# Reading a nanobody interface with a methyltransferase

Our target is a methyltransferase from Chloroflexota.

Target sequence: MARFTSPPNRDEFNRLVWDIVRQVPPGKVTTYGFIASLIPPPSGVDAGDYRAWGARWVGSAMAACPPDVPWQRVVSSQGMISLRPGSGGRRQRELLEAEGVQFDYRERIDLGRYAWDGAGEDRMKAPPQTEGEKQDG

Starting nanobody, numbered sequentially along the chain: EVQLLESGGGLVQPGGSLRLSCAASGRTSGIFAMAWFRQAPGKERELVSEINFRGGTIYADSVKGRFTISRDNSKNTLYLQMNSLKPEDTAVYYCNARAIGDYDELEYWGQGTLVTVSS

Backbone model:
Amino acid sequence: MARFTSPPNRDEFNRLVWDIVRQVPPGKVTTYGFIASLIPPPSGVDAGDYRAWGARWVGSAMAACPPDVPWQRVVSSQGMISLRPGSGGRRQRELLEAEGVQFDYRERIDLGRYAWDGAGEDRMKAPPQTEGEKQDG
Amino acid sequence: EVQLLESGGGLVQPGGSLRLSCAASGRTSGIFAMAWFRQAPGKERELVSEINFRGGTIYADSVKGRFTISRDNSKNTLYLQMNSLKPEDTAVYYCNARAIGDYDELEYWGQGTLVTVSS
Repeated sequence: MARFTSPPNRDEFNRLVWDIVRQVPPGKVTTYGFIASLIPPPSGVDAGDYRAWGARWVGSAMAACPPDVPWQRVVSSQGMISLRPGSGGRRQRELLEAEGVQFDYRERIDLGRYAWDGAGEDRMKAPPQTEGEKQDG
Repeated sequence: EVQLLESGGGLVQPGGSLRLSCAASGRTSGIFAMAWFRQAPGKERELVSEINFRGGTIYADSVKGRFTISRDNSKNTLYLQMNSLKPEDTAVYYCNARAIGDYDELEYWGQGTLVTVSS
């Protein structure tokens, strides 16, 4: 399936990926599959094929990300980063640890504790918490 | 864990409508996307539609304009409104959920509900 090795409009897809990753706060992580689930299939891509390939395309977008994108916060569905010697994994671990993310003895991140829930942007639209205690009484 | 229970399948004439439901129960926190898949006899299972936790939807080309996916978060229930049904829509329809679990991303499946579109 050659048309699915990269998205038809790579620049647009990558921009959407990077915008999502910028929303991940320090001390939280997300996964390639989670990001893919938030992006609609590019025009002309079958939804089922996108469901199967989208995470890989997100990975490619992360390999090309601008310096302002917190790339370190994107990890595998197993809470893992690349451990291949000479990869960016050592740097990624250092950055995540500096943000307070802990790795277990298997080099895994506890997604139950550290996964971003995706609510940050929606939370910013909520009314300010200036409605503290009711003082009428 | 998460349990998914589909309902609403049945026999319907071409051009008719059905509404499928999928009730999610158990540890439903962390679900970030839900979907309908279908499998016709002798065919591979295929995605019909998916809805993410922000309400974004996608549809297979074969069902666009005829099917509508929706979700009621207060009831943890996923729906598929199927209109203008055709014989080729005959399949077992499966509910699917993707969730962030304790350590891993997890995927859950229902047992399926049969939809038959026949004269």

Every structure and binding outcome here is a computed prediction, with no affinity measurement behind it.

## CDR3 beside the target's Q78 and R108

We begin in the binder's CDR3 with D104S, and computed binding goes up. The aspartate forms a salt bridge with the target's R108, whereas the serine rests against the target's Q78. Why might giving up a salt bridge pay? A charged group has to shed water as it enters an interface, and perhaps this pairing does not cover that cost. The serine variant becomes the current lead.

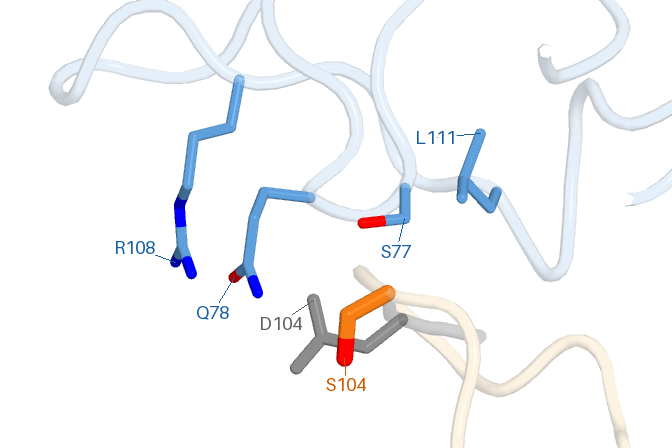
D104S with the target's S77, Q78, R108 and L111, showing the old side chain in gray, the new one in orange and target residues in blue. In every panel, a dashed line is a polar contact in that particular model; the discussion ignores those that don't recur across predictions.

## Around the target's P41 and R51

Now take I58Y in CDR2 together with R98N in CDR3. The calculation strongly disfavors the pair. In the current lead, I58 lies against the target's P41, and R98 lies along the target's R51 despite their shared positive charge. The variant cannot be placed reliably on the target, so we have no new contacts to inspect. The bulk of tyrosine, the loss of arginine's long packing surface, or both could be responsible.

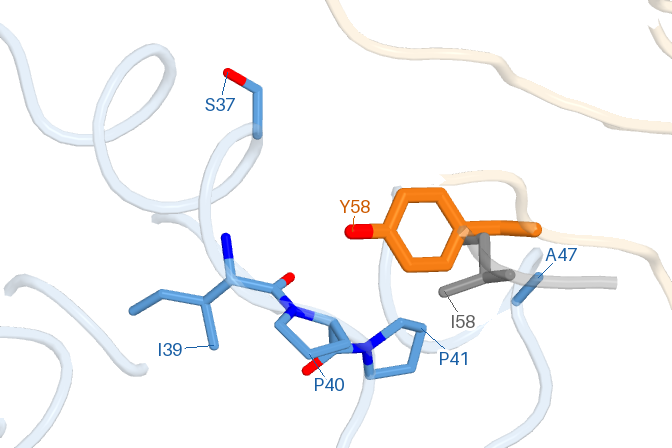
I58Y with the target's S37, I39, P40, P41 and A47.

What about I58N combined with E107D in CDR3? Computed binding stays about level. The asparagine still meets the target's P41, and the shorter acid keeps the salt bridge to the target's R51. The binder shifts, and its framework residue D61 gains a backbone hydrogen bond with the target's D46. Both substitutes seem able to do the old jobs, but we keep the current lead.

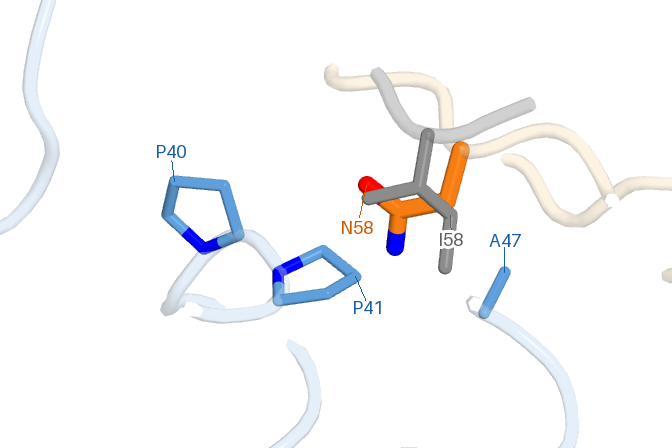
I58N beside the target's P40, P41 and A47.

## The loops facing the target's S37, L38 and D110

Our next variant carries N52H in CDR2 and Y103Q in CDR3, and it is predicted to be very harmful. Before the edits, N52 hydrogen-bonds to the backbone of the target's S37, while Y103 spreads across the target's R108, I109 and D110. Afterward, no dependable arrangement of the complex emerges. Since separate patches change at once, we cannot assign the damage to either.

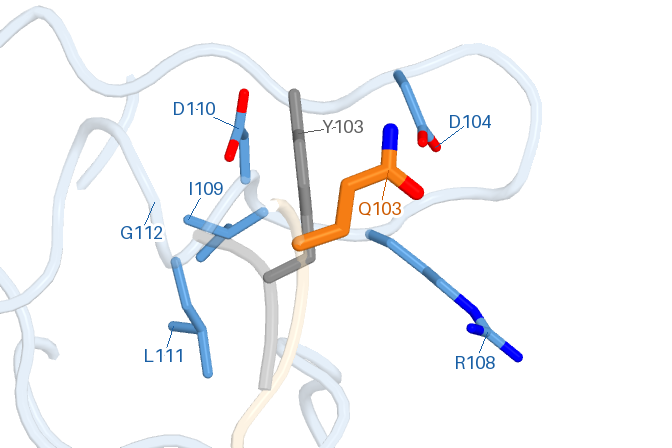
Y103Q among the target's D104, R108, I109, D110, L111 and G112.

With N52T alone, computed binding goes down sharply. Threonine still touches the target's S37, but the hydrogen bond to its backbone is gone. The binder also moves, and its R54 loses a hydrogen bond to the backbone of the target's G118. Threonine branches early and holds its polar group closer to the main chain, so it may lack the reach that lets asparagine keep this loop aligned.

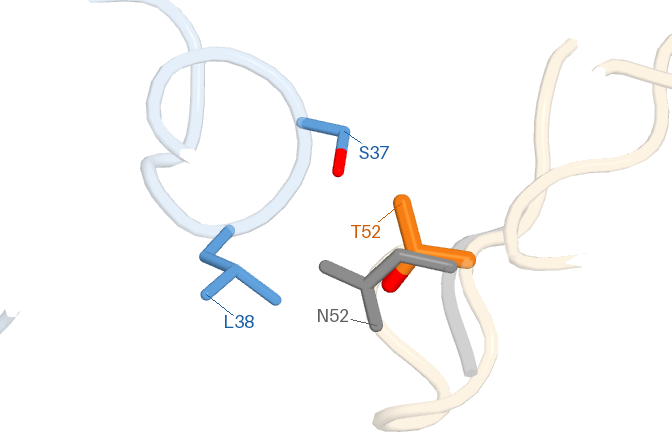
N52T next to the target's S37 and L38.

At the same position, N52D is expected to hurt badly. Here the model finds no trustworthy placement for the binder. Aspartate has nearly the shape of asparagine, but it brings a negative charge and cannot donate a hydrogen bond. Taken with the threonine result, this suggests that the backbone of the target's S37 calls for a donor at just the distance asparagine supplies.

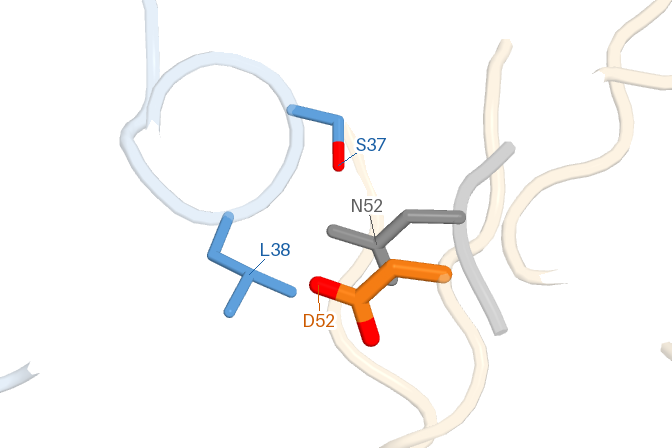
N52D with the target's S37 and L38.

Move along CDR2 to R54P, which the calculation heavily disfavors. Proline keeps arginine's contact with the target's L38 but loses the hydrogen bond to the backbone of the target's G118. As the binder repositions, its neighboring F53 leaves the target's F34 and L38 and picks up A119. Proline both removes a donor and restricts the main chain, and either change could unsettle the loop.

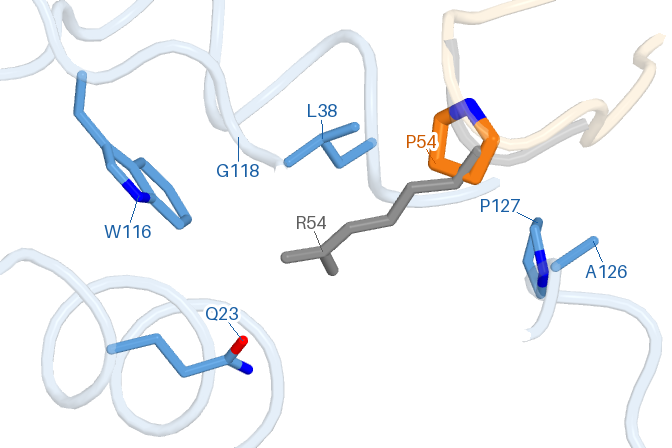
R54P with target residues including Q23, L38, W116 and G118.

## Partners of the target's R51, F34 and T31

Next comes N96E, at the base of CDR3. It is predicted to be harmless, with no real gain. A hydrogen bond to the target's R51 becomes a salt bridge, which sounds like an upgrade. But that arginine already pairs with the binder's E50 and E107, so another acid may have little to add. The current lead keeps N96.

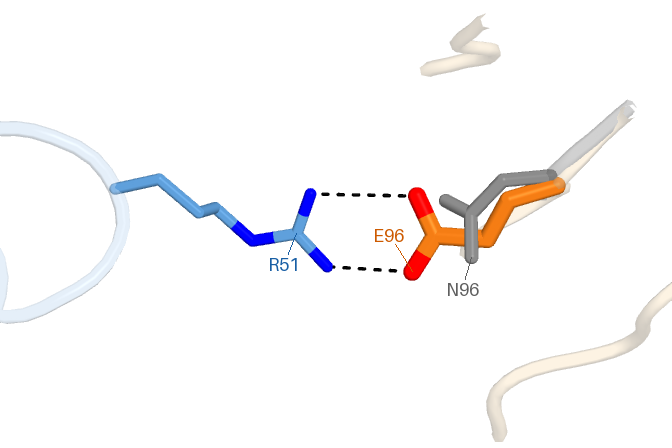
N96E facing the target's R51.

Consider F32M in CDR1 along with Y103F in CDR3. Computed binding goes far down. In the current lead, F32 sits against the target's F34 and S37, and Y103 covers the target's R108 through D110. The variant's position is too uncertain for us to read its contacts. Trading a ring for a flexible chain and removing a hydroxyl both look mild, and this pair does not tell us which matters.

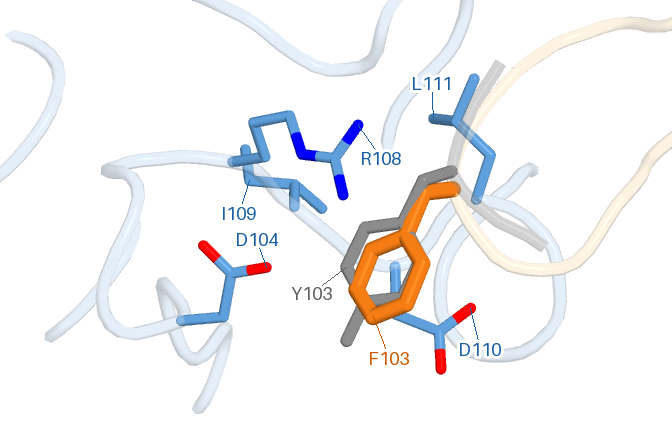
Y103F near the target's D104, R108, I109, D110 and L111.

Back in CDR2, E50Y is predicted to be severely harmful. The glutamate forms a salt bridge with the target's R51, and with tyrosine there the complex has no convincing geometry. A plausible reading is that this particular charge pair is important, although the larger ring may also simply fail to fit.

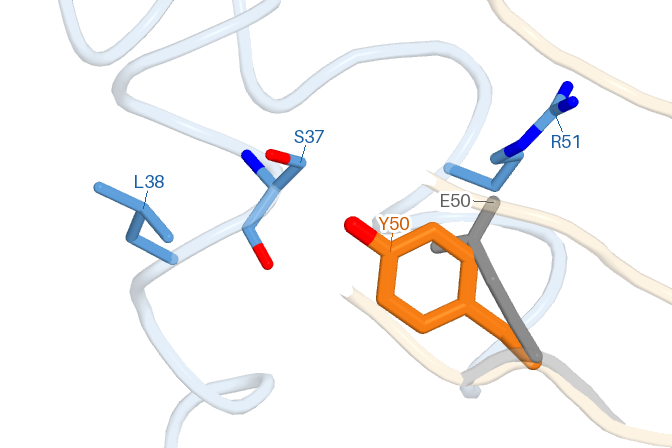
E50Y, laid onto the earlier design's pose, with the target's S37, L38 and R51.

Now try E105A in CDR3. This edit is expected to hurt a great deal. The glutamate both hydrogen-bonds to the target's T31 and leans against it, and alanine does neither. Notice what survives: the contact with the target's S77, including a hydrogen bond between the backbones. That points to the side chain's reach toward T31 as the valuable part.

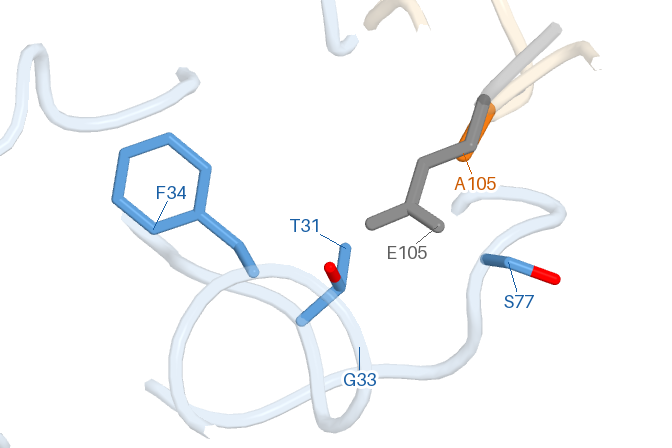
E105A with the target's T31, G33, F34 and S77.

Returning to CDR1, F32Y leaves computed binding essentially unchanged. Tyrosine lies against the target's F34 and S37 just as phenylalanine does. The ring apparently does the work, and the hydroxyl is accommodated without finding a partner. We stay with F32.

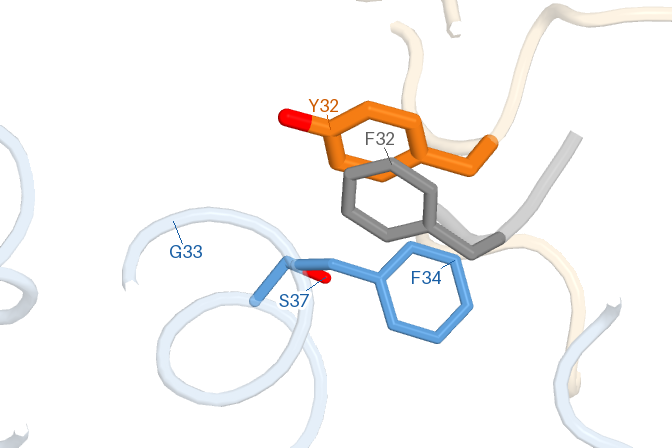
F32Y beside the target's G33, F34 and S37.

## From the target's F34 to its D110–G112 stretch

Pair F32W with G101F in CDR3, and the variant is strongly disfavored by the calculation. Tryptophan retains the contacts with the target's F34 and S37. Binder position 101, however, loses its main-chain hydrogen bond with the target's G112, and the new phenylalanine finds no lasting partner. Elsewhere, the binder's L47 reaches the target's R51, and its S104 exchanges packing on the target's Q78 for a hydrogen bond. Glycine may permit a loop shape that phenylalanine resists, but we cannot exclude a cost from tryptophan's bulk.

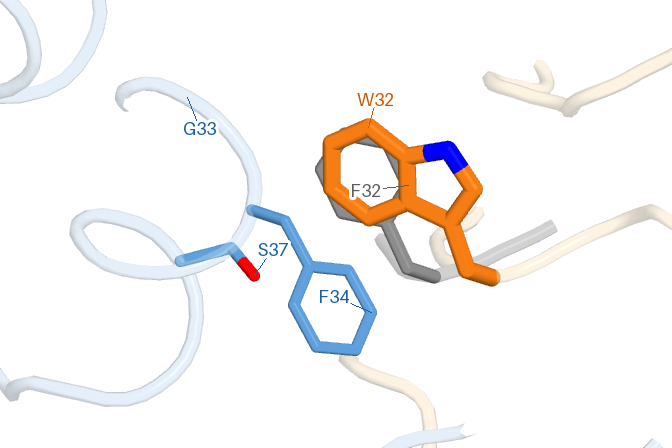
F32W with the target's G33, F34 and S37.

One step along CDR3, D102V makes computed binding go down. The aspartate sits near the target's D110, so you might expect removing its charge to relieve repulsion. Valine even preserves the backbone hydrogen bonds with the target's L111 and G112, though the binder shifts. The contacts do not explain this loss.

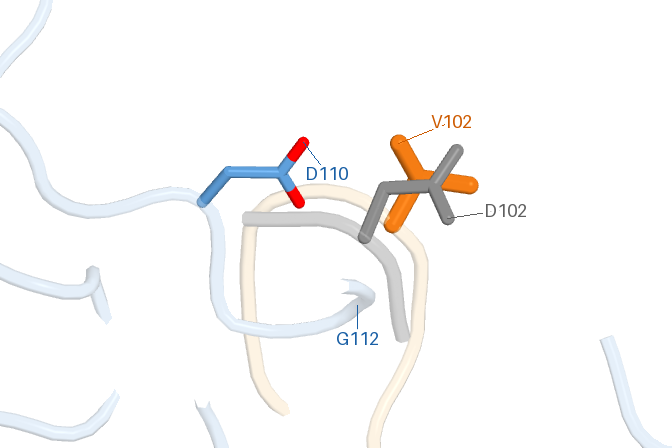
D102V near the target's D110 and G112.

Now combine F53V in CDR2 with Y103K in CDR3. Together they are predicted to be helpful. F53 lies against the target's F34, L38, D117 and G118, whereas valine only grazes F34, L38 and D117. Lysine likewise trades tyrosine's packing for glancing contacts with the target's Q78, G79, D104, I109, D110 and L111. Meanwhile, the binder's L47 gains contact with the target's R51, and its N52 with the target's L38.

Shedding the rings may let other residues settle closer, and lysine may suit the nearby target acids, but we cannot divide the credit. This variant, which also carries D104S, becomes the current lead.

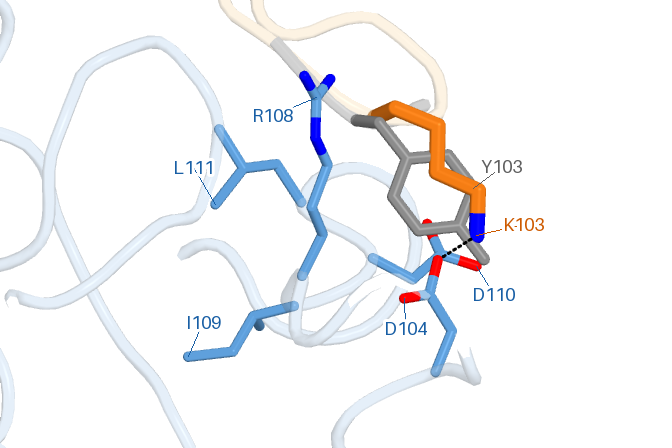
Y103K among the target's D104, R108, I109, D110 and L111.

## Side chains near the target's Q78 and P41

On that background, S104V is expected neither to help nor to hurt. Valine rests on the target's Q78, as serine does. The binder's K103 gains a backbone hydrogen bond with the target's L111, while its G101 loses the one with the target's G112 and its E105 stops packing against the target's T31. These changes may roughly cancel, and a small uncharged side chain seems sufficient here. We retain serine.

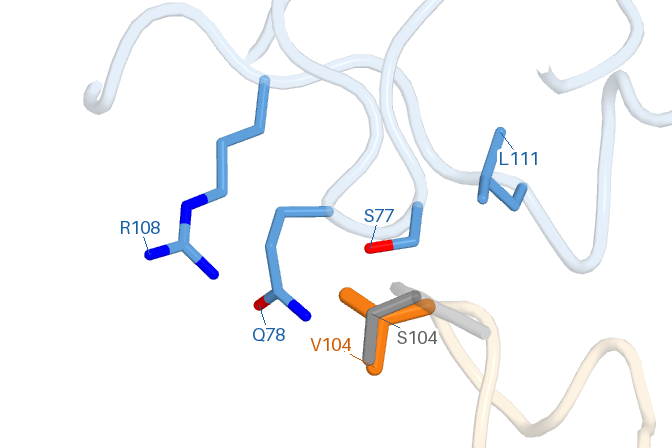
S104V with the target's S77, Q78, R108 and L111.

Next door, K103I is disfavored by the calculation. Both side chains merely brush the target, but isoleucine no longer approaches the target's acidic D104 and D110, and it skims the target's R108 instead. This suggests that lysine contributes through charge attraction, which can act without tight packing. The lysine stays.

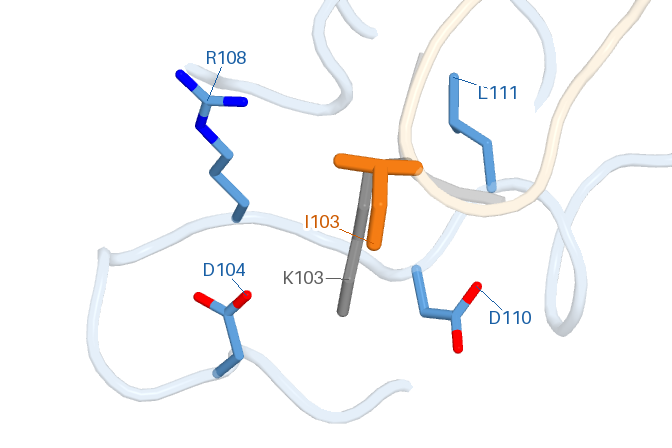
K103I near the target's D104, R108, D110 and L111.

In CDR2, I58L is predicted to be harmless, leaving things about where they are. Leucine meets the target's P41 just as isoleucine does. The two are equally large and similarly hydrophobic, and this contact seems indifferent to where the chain branches. The current lead keeps I58.

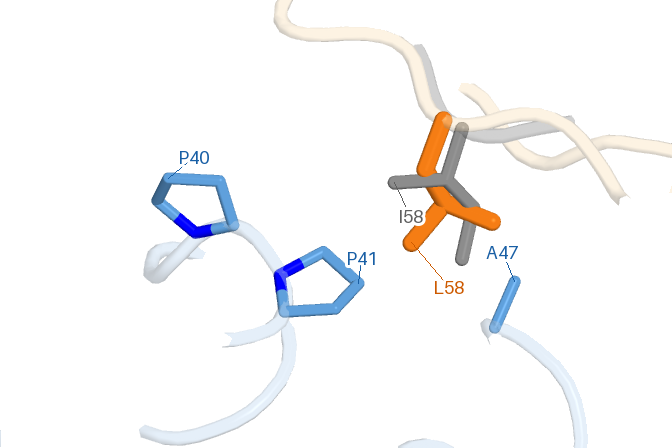
I58L beside the target's P40, P41 and A47.

## The interface as a whole

The best design overall carries F53V, Y103K and D104S, and the calculation favors it over the start by a wide margin, with a confidently modelled interface.

Final sequence: EVQLLESGGGLVQPGGSLRLSCAASGRTSGIFAMAWFRQAPGKERELVSEINVRGGTIYADSVKGRFTISRDNSKNTLYLQMNSLKPEDTAVYYCNARAIGDKSELEYWGQGTLVTVSS

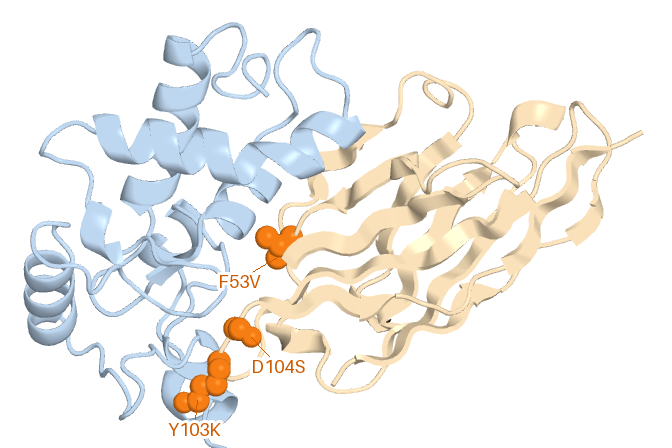
The whole final complex, with the target in pale blue, the binder in pale orange and the side chains that differ from the start as orange spheres.

So what does this target want? Around its R51, the predictions favor acids at binder positions 50 and 107, supported by a hydrogen-bonding partner at 96 and packing from the binder's F37, L47 and R98. They also favor engaging its backbone: the binder's N52 bonds to the target's S37, R54 to the target's G118, and the main chain of G101 and D102 to the target's G112. In the final model, R54 also hydrogen-bonds to the target's Q23.

Elsewhere on the binder, the predictions favor glutamate at 105 reaching the target's T31, a small neutral residue at 104 beside the target's Q78, and lysine at 103 near the target's acids, accompanied by valine at 53. Phenylalanine or tyrosine serves at 32 against the target's F34, and isoleucine or leucine serves at 58 against its P41.

The edits to avoid, by these predictions, are those that remove the polar contacts of the binder's E50, N52, R54 or E105, or put branched hydrophobic side chains at 102 or 103. And avoid assuming that every salt bridge pays: on this surface, its predicted value depends on where it sits.